Student: The target is a carbohydrate kinase PfkB domain-containing protein, with this sequence: MNNCEDDKIRSGLIASGSILVDYIITINDWPMENCTSFIQREVKMTSGGAPYNIVKNLQLMKVDFPLSLVGLIGNDSNGKWIINDCIKSNIDITKLEIIKDSIPTSCTYVMAVENTNRRTFFHQQGTNGLLDEKHFDFYKTNAKLFYLGPLTQLNKLDQFNNERTNASRTLEKALLFGLETIVDFSSGKNLNYSQIAKSSLPFIDHLIINETEAGFIFNKILTSDNLTEIKQIANQLIDLGVRKSVTIHFSEGAILITKDKKIFSQGSIILPDNFIKSSVGAGDAFVSGIIYGIHQQWTFDKTLQLAVCVAAMSLSDESSTDGIKNIQQCLDLQRFGFRKLNI

The starting minibinder is: MEELIEELKRFLKNDVYKRSDDRDDLKLFTVKASAEKMAELLSQGEFEKAKQTVERMLLFIKRNWEGIPVYEEMVKEWKEFAEYMIEKIKKL

The predicted pose of the binder on its target:
Amino acid sequence: MNNCEDDKIRSGLIASGSILVDYIITINDWPMENCTSFIQREVKMTSGGAPYNIVKNLQLMKVDFPLSLVGLIGNDSNGKWIINDCIKSNIDITKLEIIKDSIPTSCTYVMAVENTNRRTFFHQQGTNGLLDEKHFDFYKTNAKLFYLGPLTQLNKLDQFNNERTNASRTLEKALLFGLETIVDFSSGKNLNYSQIAKSSLPFIDHLIINETEAGFIFNKILTSDNLTEIKQIANQLIDLGVRKSVTIHFSEGAILITKDKKIFSQGSIILPDNFIKSSVGAGDAFVSGIIYGIHQQWTFDKTLQLAVCVAAMSLSDESSTDGIKNIQQCLDLQRFGFRKLNI
Amino acid sequence: MEELIEELKRFLKNDVYKRSDDRDDLKLFTVKASAEKMAELLSQGEFEKAKQTVERMLLFIKRNWEGIPVYEEMVKEWKEFAEYMIEKIKKL
């Protein structure tokens, strides 16, 4: 920050989209309607939403560039929790807007059935529902990268105005101010998924999505056992306007295709079962690794290697972010080996 | 350095920041939490991070209160103190 006003050298990440608090509530069993279930331990509060988790991951990885959130929070205890968490984590909150009305900070109550993988989500949209193009001001920023996501799960930003989504205009604005754009999508089904996605593609430098989301963009069911079709879809996304790269990731690894049609692939880390606690947050961890490699101008091979390592590290904890370690510790997971992909 | 931490503590107890509207409670919390983080960083010898925290605090104050007549004196006093702290930290 001290000499960040040097217009010739850009550094840092601005991240925006869904910013919320997750309440993790472990219950003994899913109750029948009108019946009681019992909470098994203290309710855990954690960061939630891809942009918030991404900057938390990068902070835990010990990156040396500025991390900033743009978004809306309520004037309430959840908003206070987010502010305090960000300040403790050295995340720039100067662009978080506090909404004065009675609109609550966005949150999710995650009902986790103990000793199972069963999770049920009760979401309060809150202040995230108000996030719109007007909340983005890139004037005089020295930031290098702008992350926006996940598209299709935002409210006003996913709305069309004059045949384009407000998100597409936000991304275009970031590009005009010299930021490189990075976008992912939600795995939740949306009736307008394809149109929302396609509106933004020409303004995305790096698109990072999983195979399910890639399928949703083209109204297809896409699975990780069809790598030929995954490559075809990534190529189509480049042809539809993605400016620099498309990454499609899945449990077995990832495929990246560049604007000039070079193909990179990386298998995931082969972890022992006793290492894995939860897959929650693995996608955000993968994106965090890609963001770091792009920020440092690494080759795509090296960037993908880091991304699968960060994703693997996230599996070591039940929370989205608490398992993340510094970059070298993440890279040390390579000792377990990589899966082979049949490209 | 202990001198700067004590000046910050005296400033935080100053009635100036108490003039903010009660509806801005989280905004006031943010300024206080940022100042406490700065004091922590100063005590740890993290001078560049402390300076960064003051700069972010100043930007936050400008975004939330600048241009509002009833807060004009408060904003001026906060800005002057933040700029003073930045200059003093530079000398460490």
């Amino acid at each position: 920050m001290n000499n960040c006003e040097d217009d010739k050298i850009r550094s840092g990440l601005i991240a925006s989209g869904s910013i919320l608090v997750d309440y993790i509530i472990t219950i003994n069993d899913w109750p029948m309607e009108n019946c009681t279930s019992f909470i098994q331990r203290e309710v855990k509060m954690t960061s939630g939403g891809a942009p918030y988790n991404i900057v938390k991951n990068l902070q835990l990885m010990k990156v040396d560039f500025p991390l900033s959130l743009v978004g809306l929070i309520g004037n309430d205890s959840n908003g206070k929790w987010i502010i305090n968490d960000c300040i403790k984590s050295n995340i720039d909150i100067t662009k978080l807007e506090i909404i004065k009305d009675s609109i609550p900070t966005s949150c999710t109550y995650v009902m986790a059935v103990e000793n199972t993988n069963r999770r049920t989500f009760f979401h309060q949209q809150g202040t995230n529902g108000l996030l719109d193009e007007k909340h983005f001001d890139f004037y005089k920023t020295n930031a290098k990268l702008f992350y926006l996501g996940p598209l299709t799960q935002l409210n006003k930003l996913d709305q069309f105005n004059n045949e384009r989504t407000n998100a597409s205009r936000t991304l275009e604005k970031a590009l005009l101010f010299g930021l490189e754009t990075i976008v992912d999508f939600s795995s939740g089904k949306n009736l307008n998924y394809s149109q929302i996605a396609k509106s933004s593609l020409p303004f995305i430098d790096h698109l990072i999505i999983n195979e399910t989301e890639a399928g949703f963009i083209f109204n297809k069911i896409l699975t990780s056992d069809n790598l030929t079709e995954i490559k075809q879809i990534a190529n189509q996304l480049i042809d539809l306007g993605v400016r620099k790269s498309v990454t499609i990731h899945f449990s077995e690894g990832a495929i990246l295709i560049t604007k000039d049609k070079k193909i990179f692939s990386q298998g995931s880390i082969i972890l022992p079962d006793n290492f894995i606690k939860s897959s929650v947050g693995a996608g955000d961890a993968f994106v965090s690794g890609i963001i770091y490699g792009i920020h440092q101008q690494w080759t795509f091979d090296k960037t993908l290697q880091l991304a699968v390592c960060v994703a693997a590290m996230s599996l070591s904890d039940e929370s989205s972010t608490d398992g993340i370690k510094n970059i070298q510790q993440c890279l040390d997971l390579q000792r377990f080996g990589f899966r082979k992909l049949n490209i | 350095m202990e001198e700067l931490i004590e000046e910050l503590k005296r400033f935080l107890k100053n009635d100036v920041y108490k003039r903010s509207d009660d509806r801005d409670d989280l905004k006031l919390f943010t300024v206080k939490a940022s100042a406490e983080k700065m004091a922590e960083l100063l005590s740890q010898g993290e001078f560049e991070k402390a300076k960064q925290t003051v700069e972010r605090m100043l930007l936050f104050i400008k975004r939330n209160w600048e241009g509002i007549p009833v807060y004009e004196e408060m904003v001026k006093e906060w800005k002057e103190f933040a700029e003073y702290m930045i200059e003093k930290i530079k000398k460490l």

Tutor: All structures and outcomes here are predictions, with no experimental measurement behind them.

Student: What does Lys37Leu, in the binder's second helix, do?

Tutor: It ranks lower than the start, which remains our reference, the best design so far. Lys37 rests against target Ile87. Leucine might seem a natural partner for isoleucine, but the variant has no reliable bound pose, so contacts cannot explain the drop.

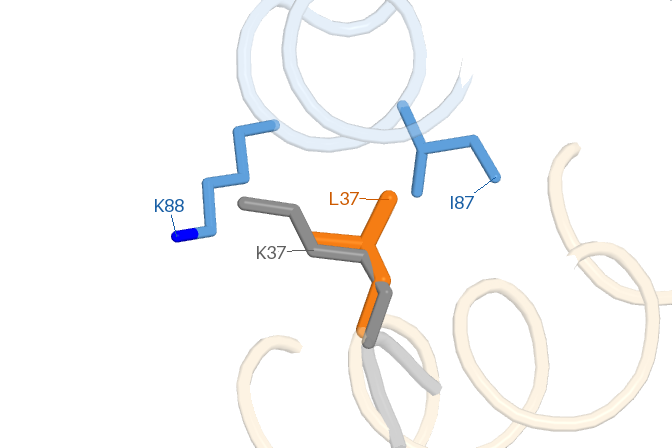
Lys37Leu near target Ile87 and Lys88, with the old side chain gray, the new one orange and target residues blue. Here and below, any dashes link polar atoms that lie close in one sampled model; the text goes by what most predictions agree on, which may be fewer bonds.

Student: And Ala33Met, in the same helix?

Tutor: The calculation disfavors it. Alanine only grazes target Ile87, whereas methionine packs against it. Added contact is not automatically useful, and the long side chain may be awkward to accommodate here.

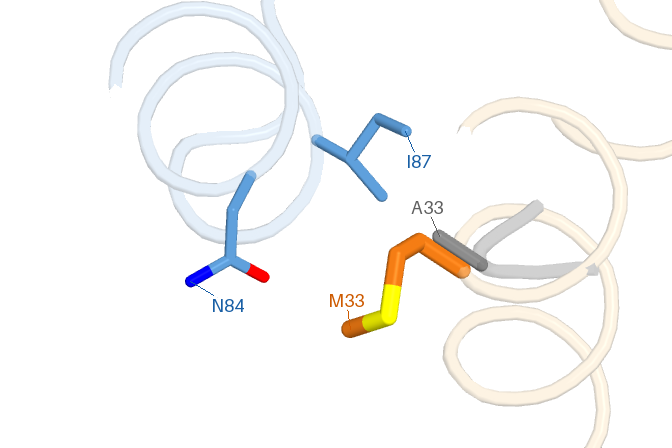
Ala33Met beside target Asn84 and Ile87.

Student: What about Arg56Phe with Leu59Tyr, in the third helix?

Tutor: The pair ranks far lower. In the reference, Arg56 forms a salt bridge with target Asp92, hydrogen-bonds to target Asn90 and, like Leu59, lies against target Thr94. The variant cannot be placed reliably. Phenylalanine offers neither the charge nor the hydrogen bond, a plausible cause, though the tyrosine may contribute.

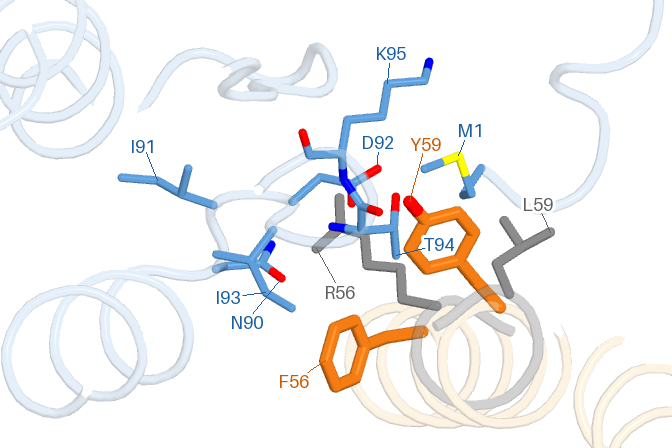
Arg56Phe and Leu59Tyr laid onto the reference pose, near target Asn90, Asp92 and Thr94.

Student: How do Arg23Ala, in a loop, and Phe29Met, in the second helix, fare together?

Tutor: They are expected to reduce affinity greatly. Arg23 uses its backbone to hydrogen-bond to target Asn75, while Phe29 sits against target Lys80, Ile83 and Asn84. No dependable pose emerges for the variant. Alanine retains the backbone, so losing the aromatic ring is a reasonable suspect, but this round cannot separate the mutations.

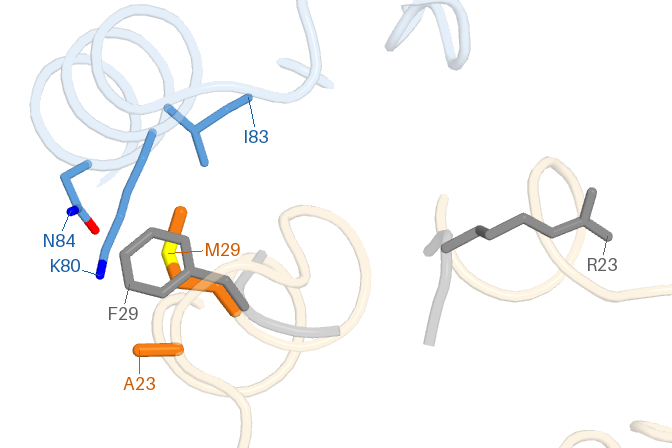
Phe29Met and Arg23Ala, with target Lys80, Ile83 and Asn84.

Student: What happens with Gln52Tyr and Glu55Met in the third helix?

Tutor: They are strongly disfavored. Gln52 only brushes target Asn90 and Glu55 has no lasting target contact, yet the variant finds no convincing binding position. Such sparse contacts do not explain so large a loss.

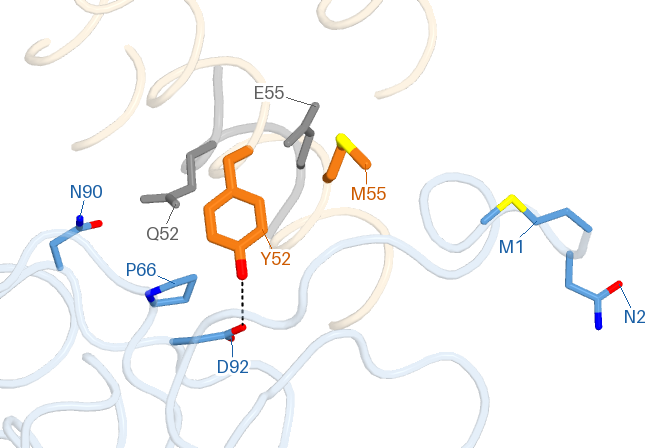
Gln52Tyr and Glu55Met, with target residues including Pro66, Asn90 and Asp92.

Student: Back at binder position 37, what does Lys37Trp give?

Tutor: The modelled interaction gets stronger, and this becomes the reference. Tryptophan keeps the packing against target Ile87, extends it to target Lys88, and hydrogen-bonds to the target's Ile87 backbone and Asn90. Binder Arg56 also shifts its hydrogen bond to the backbone of that asparagine. A broad ring with a hydrogen-bond donor seems to suit this partly polar patch, and leucine offers neither feature.

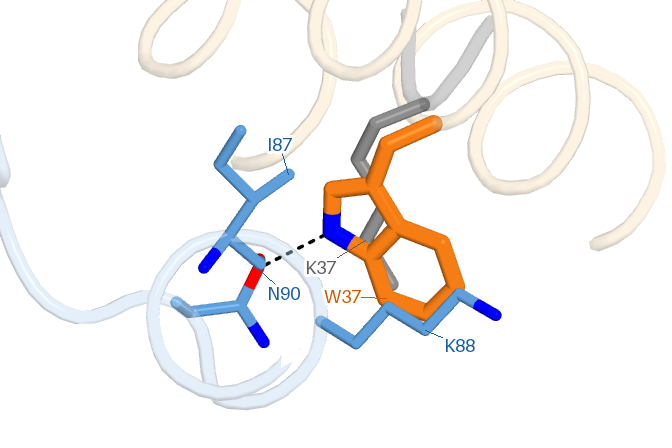
Lys37Trp beside target Ile87, Lys88 and Asn90.

Student: And Val70Glu, in a binder loop?

Tutor: It ranks about the same, so the reference keeps valine. Neither residue steadily touches the target. The variant loses a salt bridge from binder Asp24 to target Lys100 and a hydrogen bond from binder Arg63 to the backbone of target Thr94, suggesting that those links matter little.

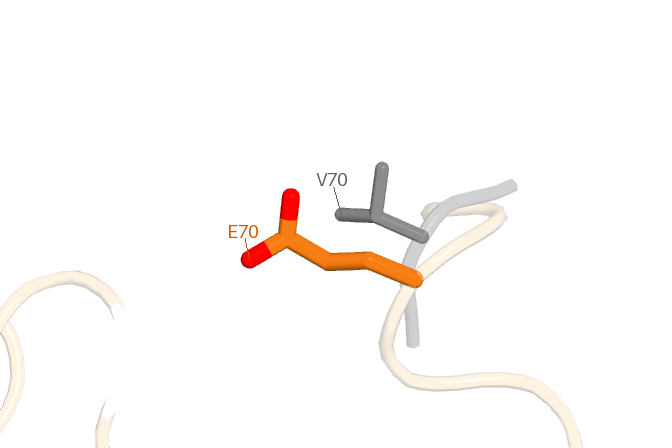
Val70Glu, with no target residue close enough to draw.

Student: What about Leu26His and Leu41Ser, both in the second helix?

Tutor: Predicted affinity falls sharply. Leu26 nestles among target Asn75, Gly79, Lys80 and Ile98, with its backbone hydrogen-bonded to that asparagine, while Leu41 hardly reaches target Asn90. The variant has no trustworthy pose. Polar histidine may fit poorly where leucine packs, although the serine could also unsettle the helix.

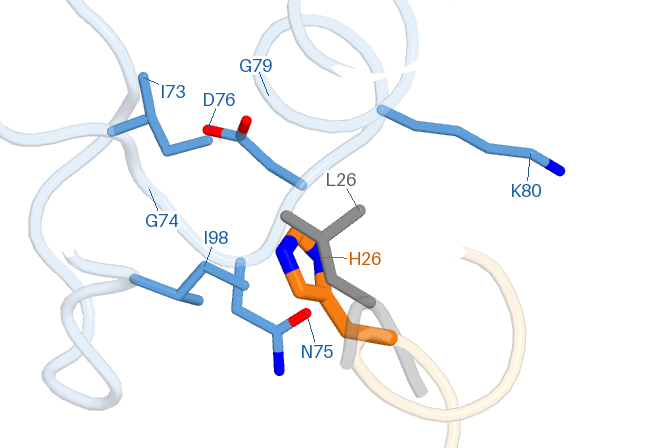
Leu26His laid onto the reference pose, near target Asn75, Gly79, Lys80 and Ile98.

Student: How does Met38Ala, next to the binder's tryptophan, compare?

Tutor: It ranks higher and joins Trp37 in the reference. Neither methionine nor alanine makes a persistent target contact, so the interface gives no direct explanation. Alanine's preference for helices might help, but that is conjecture.

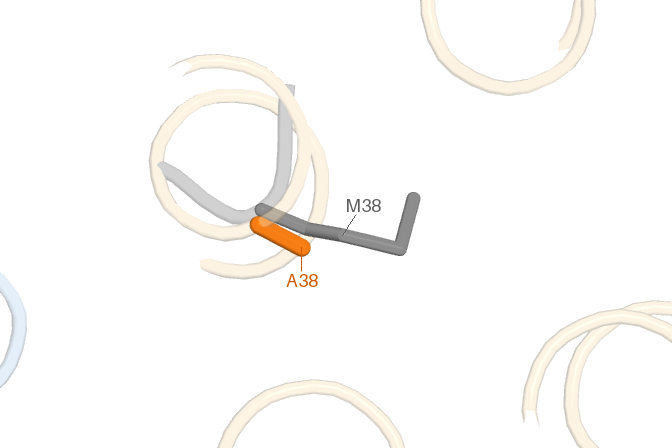
Met38Ala, with no target residue within drawing range.

Student: What if Trp37Arg is combined with Arg56Phe?

Tutor: The modelled interaction gets much weaker. This removes both the ring lying against target Ile87 and Lys88 and the charge paired with target Asp92, and no reliable pose remains. Both rounds containing Arg56Phe fare badly, but neither isolates it.

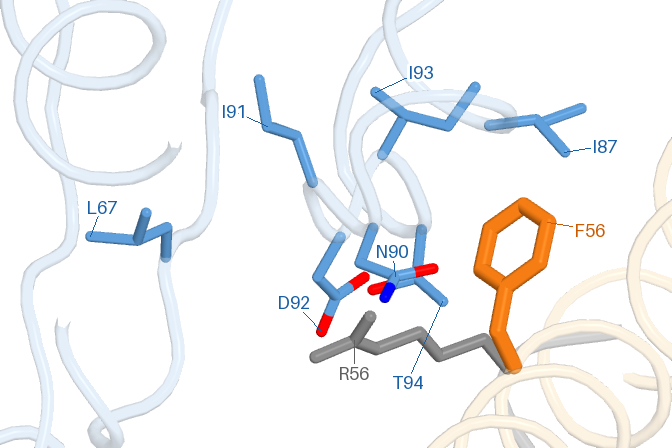
Arg56Phe, with target residues including Asn90, Asp92 and Thr94.

Student: And Thr30Ala with Gln44Glu, along the second helix?

Tutor: The calculation favors them, and both enter the reference. Alanine packs against target Ile83 as threonine does, so the hydroxyl appears dispensable. Binder position 44 has no stable target contact before or after. The contacts do not explain the gain, and neither mutation can be credited alone.

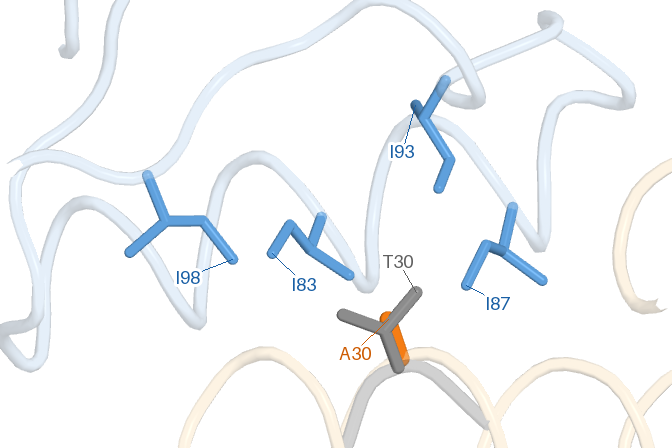
Thr30Ala near target Ile83, Ile87, Ile93 and Ile98.

Student: What comes of Leu26Met with Arg56Asn?

Tutor: That variant ranks far lower. Methionine touches the same target residues as leucine. Asn56 hydrogen-bonds to target Asn90 but lacks arginine's salt bridge and packing with target Asp92, and binder Trp37 loses its hydrogen bonds too. The short, neutral asparagine probably weakens this whole patch, though a cost from methionine cannot be excluded.

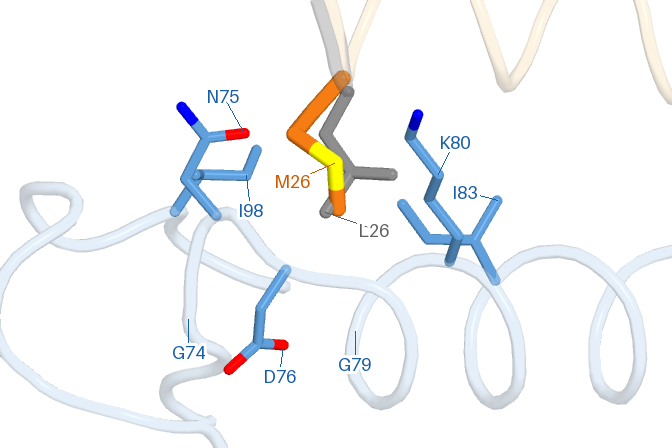
Leu26Met, with target residues including Asn75, Gly79, Lys80, Ile83 and Ile98.

Student: What does Leu12Ala do in the first helix?

Tutor: Expected affinity is essentially unchanged, and the reference stays as it is. Neither side chain engages the target consistently.

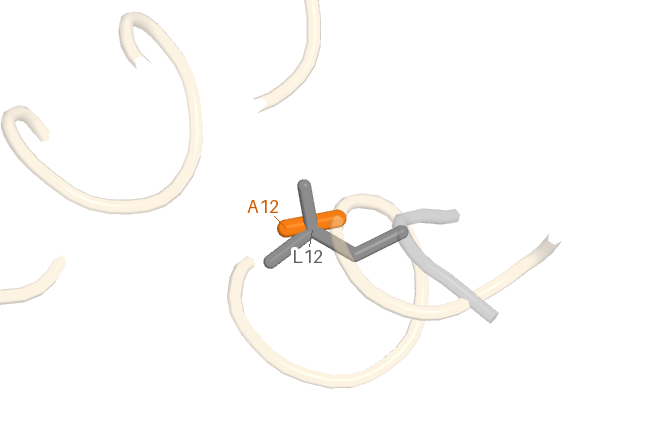
Leu12Ala, with no target residue near enough to show.

Student: And Phe29His, in the second helix?

Tutor: It is heavily disfavored. Histidine still lies against target Lys80 and Asn84 and adds a hydrogen bond to the latter, but loses phenylalanine's contact with target Ile83. Meanwhile, target Asn90 loses a hydrogen bond with binder Trp37 and gains one with binder Arg56. This single mutation suggests that covering the hydrophobic isoleucine is worth more than a new polar contact.

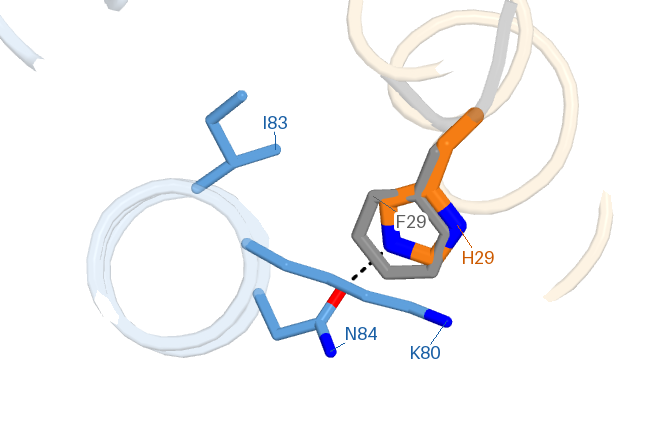
Phe29His beside target Lys80, Ile83 and Asn84.

Student: How about Leu12Ala again, with Arg19Tyr in a loop?

Tutor: The pair is expected to enhance affinity, and both are carried forward. Neither position holds a target contact before or after, and binder Arg63 loses its hydrogen bond to the backbone of target Thr94, so contacts leave the gain unexplained. Since Leu12Ala alone is neutral against the same reference, Arg19Tyr appears responsible, by itself or in concert with the alanine.

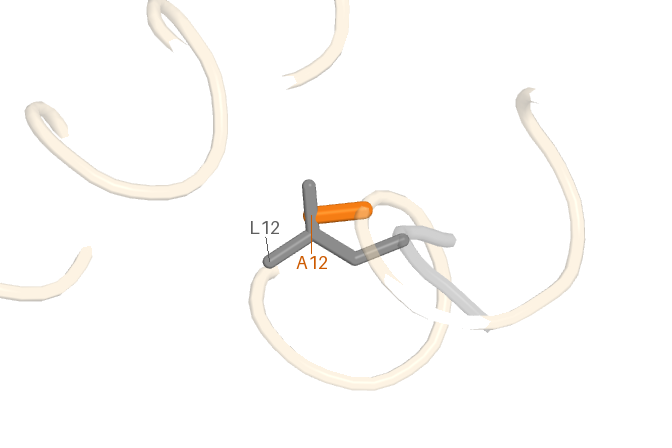
Leu12Ala in close-up, with no target residue in range.

Student: Which design ranks highest overall?

Tutor: The current reference, which ranks far above the start and has a confidently predicted interface. It carries Leu12Ala, Arg19Tyr, Thr30Ala, Lys37Trp, Met38Ala and Gln44Glu.

Its sequence is: MEELIEELKRFAKNDVYKYSDDRDDLKLFAVKASAEWAAELLSEGEFEKAKQTVERMLLFIKRNWEGIPVYEEMVKEWKEFAEYMIEKIKKL

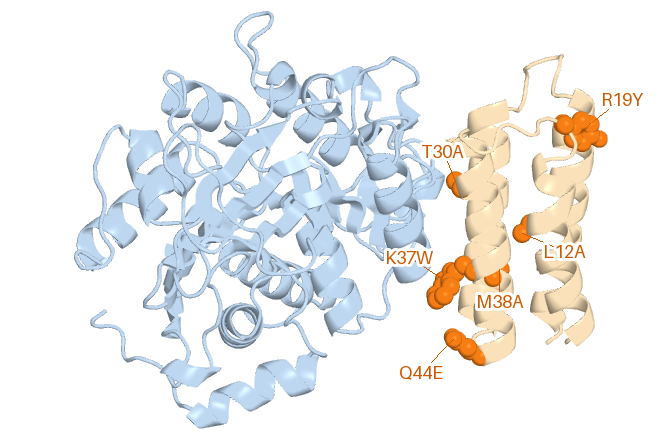
The final complex, with the target pale blue, the binder pale orange and side chains that differ from the start as orange spheres.

Student: So what does this target want from a binder?

Tutor: The predictions favor a hydrophobic face on the binder's second helix, with leucine at position 26 against target Gly79, Ile83 and Ile98, and phenylalanine at 29 across target Lys80, Ile83 and Asn84. At 37 they favor tryptophan, which combines packing and hydrogen bonding around target Ile87, Lys88 and Asn90. From the third helix, they favor a long, positive arginine at 56 to pair with target Asp92.

Small alanines suit binder positions 33 and 38. Alanine at 30 with glutamate at 44, and tyrosine at 19 with alanine at 12, are also favored, for reasons the contacts do not reveal.

The predictions argue against histidine at 29, methionine at 33 and leucine at 37. They also disfavor replacing binder Leu26 or Arg56, or introducing Tyr52 with Met55, although that evidence comes only from paired mutations.